Designing a minibinder against a DsrE/DsrF-like protein

The surface covered by this binder consists of a strand near the target's C-terminus, the face of a neighbouring helix, and the loops and helix end around them. The target is a DsrE/DsrF-like family protein from Euzebya, possibly one domain of it, and the binder has 68 residues. All structures and binding effects described here come from computation, not experiment.

Target sequence: MIASAALVLNAGSANEQTITALGLVERLVERGVTVRVFAHDEAAVLSAGTHPVARAVEGLIRKGVLGGPLQWIVETDASVALGVDGRQATGVIEGDHAELWGVVRDADLVLSVGVGS

Starting binder: SMEKLVLTMLDGKASEEEKEAARQRVEKFADENGLSEDNRDLLRDVLETMLKRFPVPVQPLTEDDLNQ

Predicted structure:
């Protein structure tokens, strides 16, 4: 049974893969799948208020309601290193790499975006 | 080890052969895990959405892959 999905993001650009991933998250949540996004490395900027996709991320978080079907988790060290820890959207959860392992291990389906280059 | 399905969107374009290979891996996973038709439809929808624009390696993930 697929009741949960993880989306693992490591790139901070508003590229077609990222936009496609966000659309899939929205569709999964609408189907009743619990989704946990883990944004590490450069992806910590995606949920910061100045980023081009941050409004879309905020919209997804509002659909999910904290503790509901969507959690958006940002790697704390990456957020601090990139200078966006004070600008994360409301509802963003802080986590570390132990959280990443848990998110992936608990998911029935894992979606990832690969930086091929 | 327990397996999970990992779908990764890569840069580039998938050939029709690569798309069919990805579809076969998803169907094999669904068969091996006894997934319901609803779950199969969900996987197909996700996969086809990704395959429209990207190569999609489909891989099982074990505890060894996660760590280590």
């Amino acid at each position: 049974m697929i009741a949960s999905a993880a989306l693992v993001l490591n790139a901070g650009s508003a590229n077609e893969q990222t936009i496609t991933a966000l659309g899939l998250v929205e569709r999964l949540v609408e189907r009743g799948v619990t989704v946990r996004v883990f944004a590490h490395d450069e992806a910590a900027v995606l949920s910061a208020g100045t980023h081009p996709v941050a409004r879309a991320v905020e919209g997804l978080i509002r659909k999910g309601v904290l503790g509901g079907p969507l959690q958006w988790i940002v790697e704390t060290d990456a957020s601090v290193a990139l200078g966006v820890d004070g600008r994360q959207a409301t509802g963003v959860i802080e986590g570390d790499h132990a959280e990443l392992w848990g998110v992936v291990r608990d998911a029935d389906l894992v979606l990832s975006v690969g930086v091929g280059s | 080890s327990m397996e999970k399905l990992v779908l990764t969107m890569l840069d580039g374009k998938a050939s029709e052969e690569e798309k069919e290979a990805a579809r076969q891996r998803v169907e094999k996973f669904a068969d091996e895990n006894g997934l319901s038709e609803d779950n199969r439809d969900l996987l197909r929808d996700v996969l086809e959405t990704m395959l429209k624009r990207f190569p999609v390696p489909v891989q099982p993930l074990t505890e060894d892959d996660l760590n280590q």

The binder's first strand pairs with target V110 and S112 through backbone hydrogen bonds, and binder M9 reaches across to target Q17, T20 and A21. The binder's second helix lies over target L24 and L28, with salt bridges from binder D45 to target R27 and R31, and from binder R53 to target E16. Substitutions are always in the binder, and each variant is compared with the current lead, initially this design.

The first variant carries L7->I and M9->L, and the modelled interaction gets much weaker. Binder L7 packs against target L111, while M9 touches the target helix. Both replacements stay hydrophobic but branch closer to the backbone, which may spoil the fit. No reliable pose emerges, so neither can be singled out.

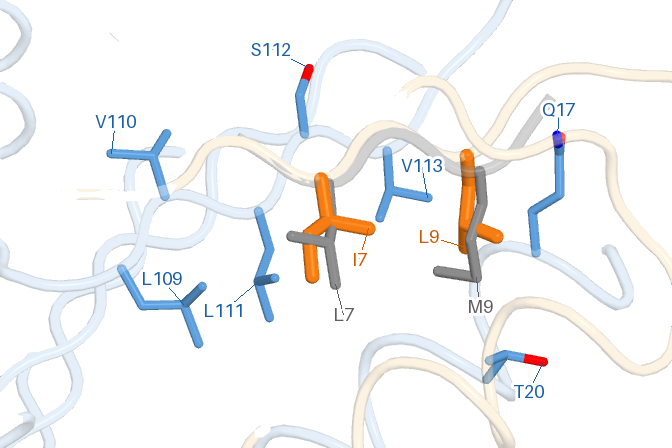
L7->I and M9->L near target Q17, T20 and L109 to V113, with old side chains gray, new ones orange and target residues blue. Here and below, any dashes link polar atoms that lie close in one sampled model; some don't hold up in repeat predictions, and the text doesn't count them.

With D45->S and M50->L, the modelled interaction is essentially unchanged. Serine trades the salt bridges to target R27 and R31 for a hydrogen bond to R27, and leucine keeps target L24 but lets go of L111. Binder L5 gains backbone pairing with target D108, which may compensate. The starting design remains the current lead.

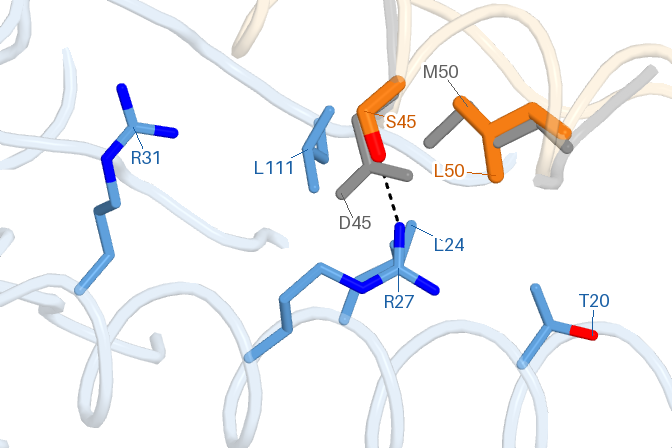
D45->S and M50->L beside target L24, R27, R31 and L111.

Combining K4->F with L5->W makes the modelled interaction much weaker. Phenylalanine still rests on target R105 but cannot make lysine's hydrogen bonds to the backbone of R105 and A107. Tryptophan loses the backbone pairing with target V110, suggesting that the added bulk pries this end of the strand away.

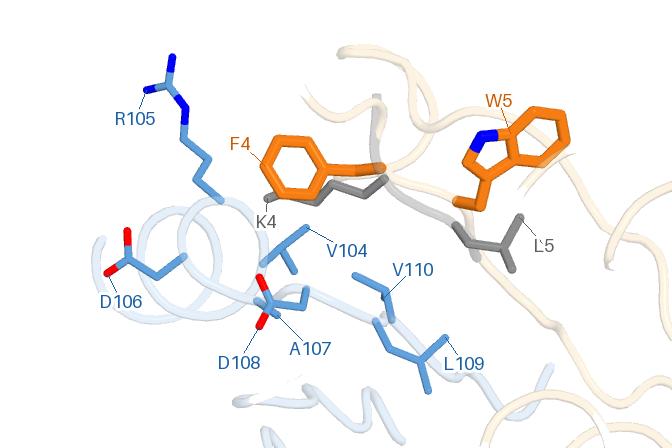
K4->F and L5->W along target V104 to V110.

L7->R together with D45->R also weakens the modelled interaction greatly. The complex has no dependable pose, but the old contacts suggest two problems. One arginine brings charge to the hydrophobic contact with target L111, and the other faces target R27 and R31 with a like charge.

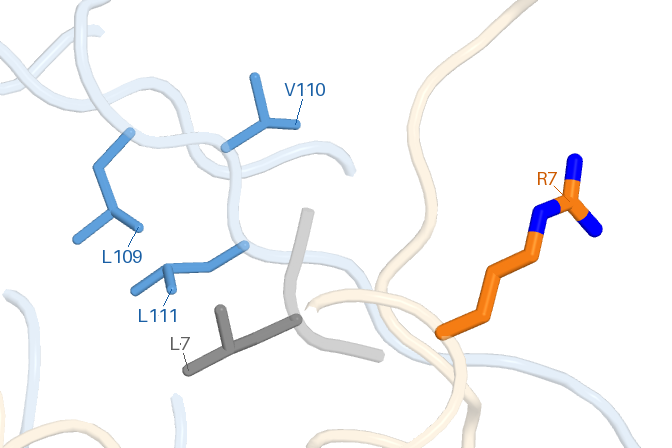
L7->R near target L109, V110 and L111, with the variant laid onto the earlier design's pose.

When L7->R is paired with L10->R, the modelled interaction is again far weaker. Binder L10 normally lies against target G114, but this variant cannot be placed with confidence. The shared arginine at position 7 is the natural suspect, although it is never tested alone.

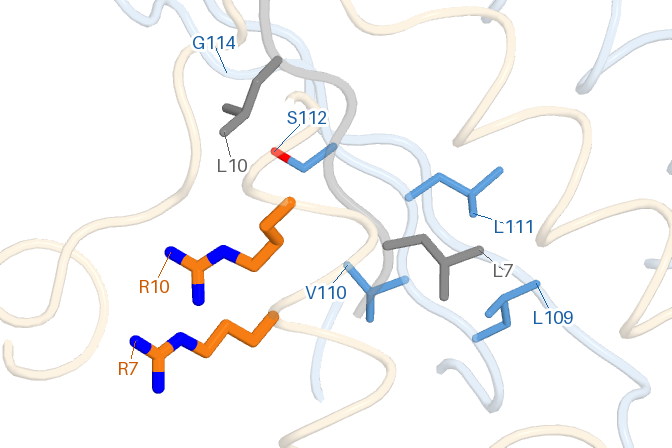
L7->R and L10->R near target L109 to S112 and G114, with the variant laid onto the earlier design's pose.

The next variant has D11->P and N39->S, and the modelled interaction gets stronger. Proline gives up a hydrogen bond to target Q17 and settles against target V115 and G116, where its ring may also steady the binder's loop. Serine keeps the contact with target I2 and adds a hydrogen bond to its backbone. Either could supply the gain, and both enter the current lead.

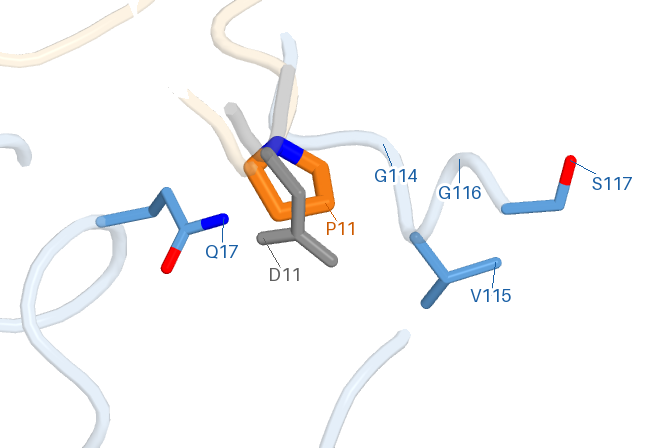
D11->P beside target Q17 and G114 to S117.

S39->G with D65->T leaves the modelled interaction about the same. Glycine loses the hydrogen bond and most of the contact with target I2, while binder position 65 goes from grazing target W101 to no lasting contact. Binder E63 picks up W101 instead. The serine's hydrogen bond appears dispensable here, but the current lead stays as it is.

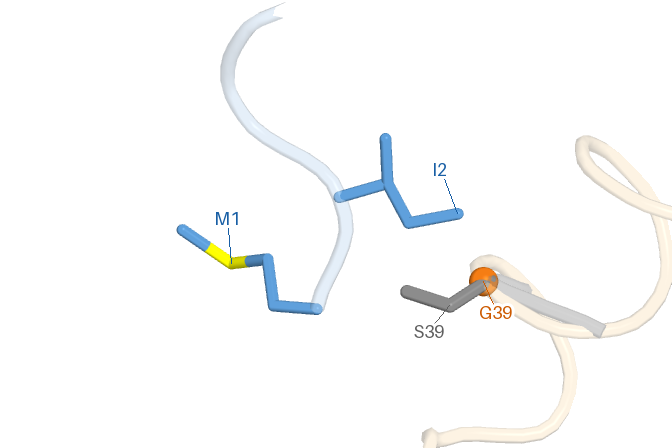
S39->G next to target M1 and I2.

After P11->N and N67->Y, the modelled interaction holds roughly level. Asparagine only brushes the target loop that proline packs against, although binder L10 now reaches target G116. Tyrosine makes no steady contact where N67 merely grazed target W101. Proline is apparently not the only workable residue at position 11, though it is retained.

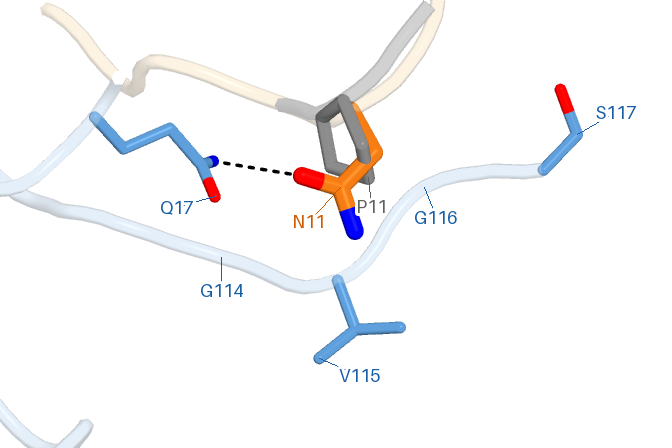
P11->N facing target Q17 and G114 to S117.

A variant with L5->E, R53->T and F54->W has a much weaker modelled interaction. Threonine cannot replace the salt bridge to target E16, tryptophan enlarges a ring already fitted against target E16, Q17 and T20, and glutamate puts a charge into the pairing strand. Without a trustworthy pose, all three remain possible causes.

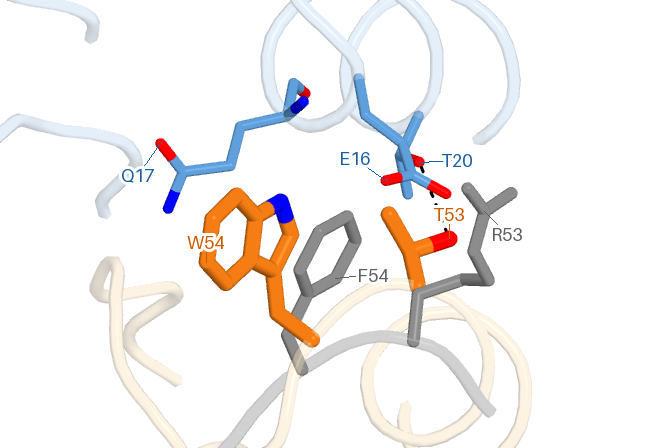
R53->T and F54->W by target E16, Q17 and T20.

K4->A, L42->A and D65->S together make little difference to the modelled interaction. Alanine at position 4 loses the hydrogen bonds and packing around target R105. Alanine at 42 leaves target I2 and L28 for R31, while binder V46 takes up L28, and serine at 65 has no stable partner. Neighbouring residues seem able to cover for these smaller side chains. None is carried forward.

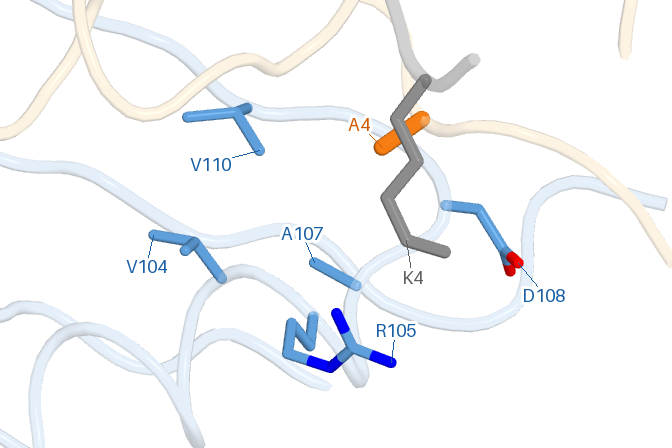
K4->A near target V104, R105, A107, D108 and V110.

With L7->Q, S39->R and L66->I, the modelled interaction becomes far weaker. Glutamine preserves the backbone pairing but loses leucine's packing on target L109 and L111, and farther along the strand binder M9 and L10 lose their hold on target G114. Arginine adds a hydrogen bond to the backbone of target R31, but brings like charges together. Isoleucine keeps the contact with target W101. Lost packing and repulsion are both plausible causes, and backbone pairing at position 7 is evidently not enough.

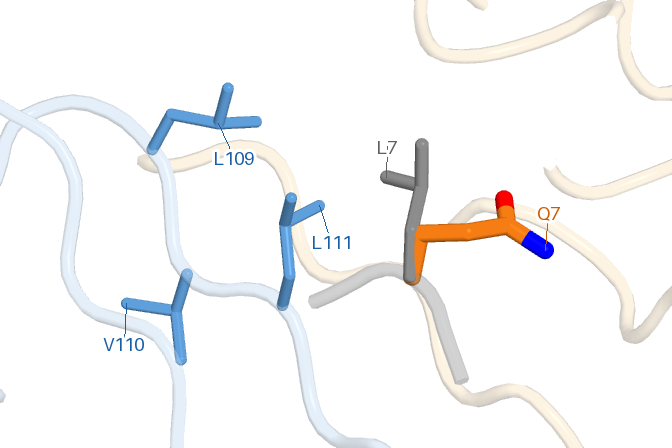
L7->Q against target L109, V110 and L111.

The substitutions L10->S, L42->F and L66->N likewise leave the modelled interaction much weaker. Serine loses target G114, and asparagine loses target W101. Phenylalanine keeps target L28 but shifts from I2 to R31, and binder S39 also parts from I2. Since alanine at 42 was tolerated, the ring may be too bulky, although the losses elsewhere could matter too.

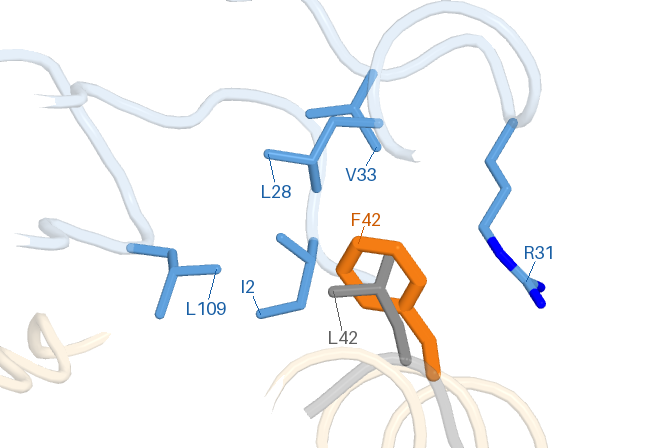
L42->F among target I2, L28, R31, V33 and L109.

Introducing L7->H and V46->Y sharply weakens the modelled interaction. Both original side chains pack on target L111, with L7 also touching L109 and V46 touching L24. Rigid rings with polar atoms probably suit this hydrophobic patch poorly, but the pose is too uncertain to show how.

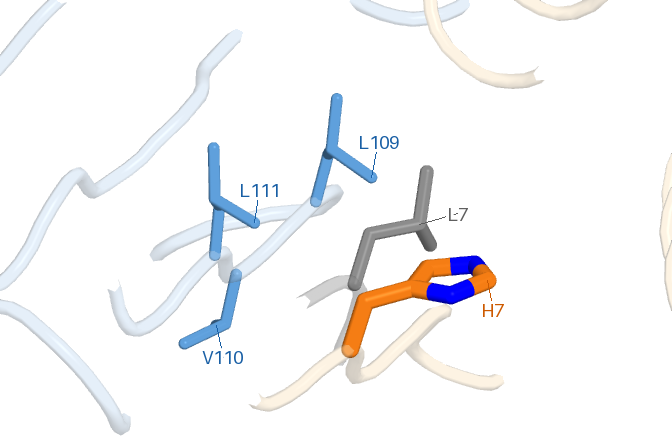
L7->H beside target L109, V110 and L111.

For M2->R with L7->M, the modelled interaction is stronger. Binder position 2 had no steady partner, and arginine now forms a salt bridge with target D108. Methionine, flexible and nonpolar, keeps leucine's packing on target L109 and L111 along with the backbone pairing. Binder L5 also pairs with target D108, and binder T8 hydrogen bonds to target S112. The salt bridge is an attractive explanation, but its effect is not isolated. Both substitutions join the current lead.

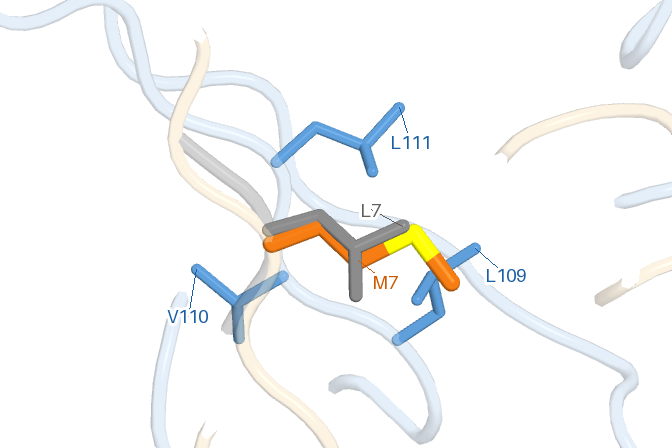
L7->M alongside target L109, V110 and L111.

Making M7->L and T8->I gives a weaker modelled interaction. Leucine has the same partners as methionine, while isoleucine replaces the hydrogen bond to target S112 with simple packing. Binder R2, K4 and L5 also lose their contacts with target D108. The threonine hydroxyl may help position the strand, though the return to leucine could contribute as well.

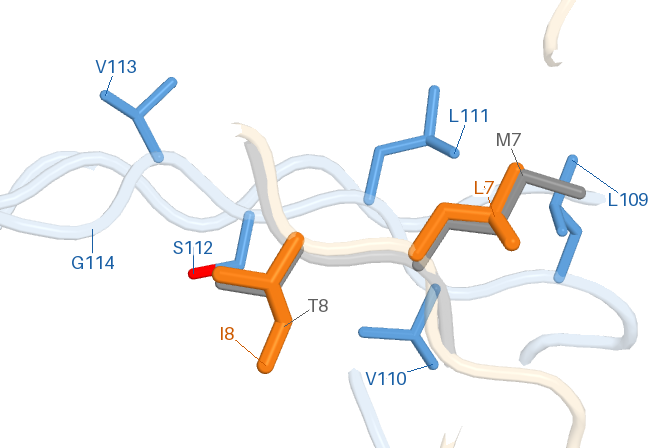
M7->L and T8->I along target L109 to G114.

The modelled interaction also gets weaker with M9->I, L43->I and V46->I. Isoleucine at 9 maintains the strand pairing but no longer reaches target T20 and A21. Binder position 43 loses target L109, and position 46 exchanges target L111 for L28. All three residues remain hydrophobic, so reach and shape probably account for the difference.

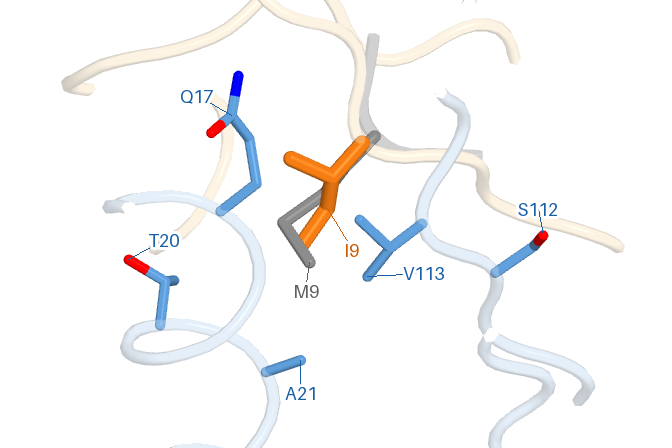
M9->I near target Q17, T20, A21, S112 and V113.

E3->Q, K4->I and V6->I together strengthen the modelled interaction. Binder position 3 has no lasting contact before or after. Isoleucine at 4 gives up a hydrogen bond and the contact with target D108 but still packs on target R105, and isoleucine at 6 stays on target V110. Binder R2 now hydrogen bonds to the backbone of target R105 and A107, and binder L5 packs on target L109. Isoleucine favors strand geometry, so the segment may simply sit better. All three are carried into the current lead.

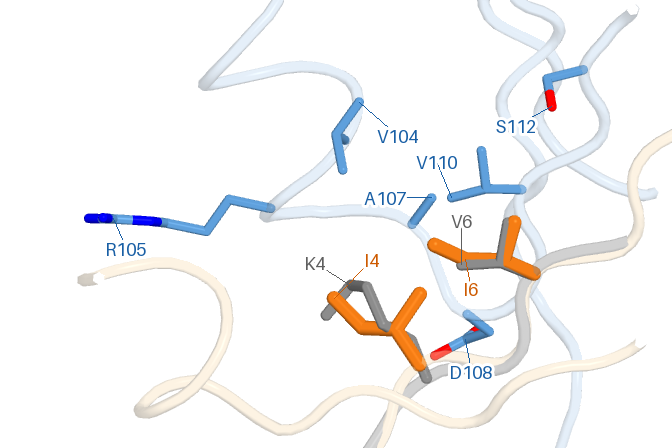
K4->I and V6->I near target R105, D108, V110 and S112.

With L10->G and E63->A, the modelled interaction hardly moves. Glycine exchanges packing on target G114 for a backbone hydrogen bond to target Q17, and binder P11 loses target V115. Binder position 63 has no steady contact in either form. A large side chain at 10 seems optional, and the current lead is kept.

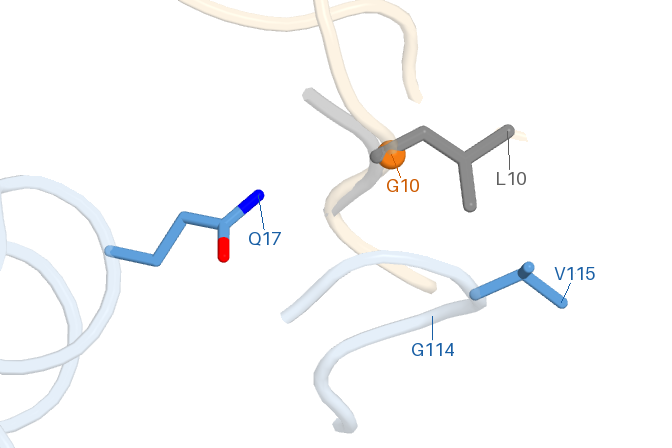
L10->G by target Q17, G114 and V115.

The best design overall carries M2->R, E3->Q, K4->I, V6->I, L7->M, D11->P and N39->S. Its interface is predicted with confidence, and its modelled interaction is much stronger than that of the starting design.

Final binder: SRQILIMTMLPGKASEEEKEAARQRVEKFADENGLSEDSRDLLRDVLETMLKRFPVPVQPLTEDDLNQ

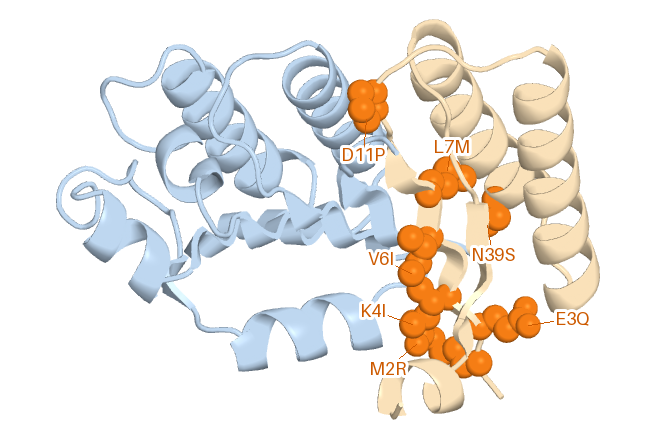
The final complex, with the target pale blue, the binder pale orange and side chains that differ from the start as orange spheres.

For this target, the predictions favor a binder strand that pairs from target D108 to G114 through binder positions 5, 7 and 9. They favor leucine at 5, methionine or leucine at 7 against target L109 and L111, and a long methionine at 9 reaching target T20 and A21. Isoleucines at 4 and 6, threonine at 8 beside target S112, and arginine at 2 beside target D108 complete the preferred strand. On the binder's second helix, they favor aliphatic side chains at 42, 43, 46 and 50 over target I2, L24, L28, L109 and L111, with binder R53 and F54 retained near target E16. Binder positions 10, 11, 39 and 45 appear more forgiving.

The predictions disfavor variants with polar or charged residues at binder position 7, branched replacements for M9, large rings at 5, 42 or 46, and positive charge near target R27 and R31. Because substitutions were always made in groups, each of these preferences is an inference from combined changes.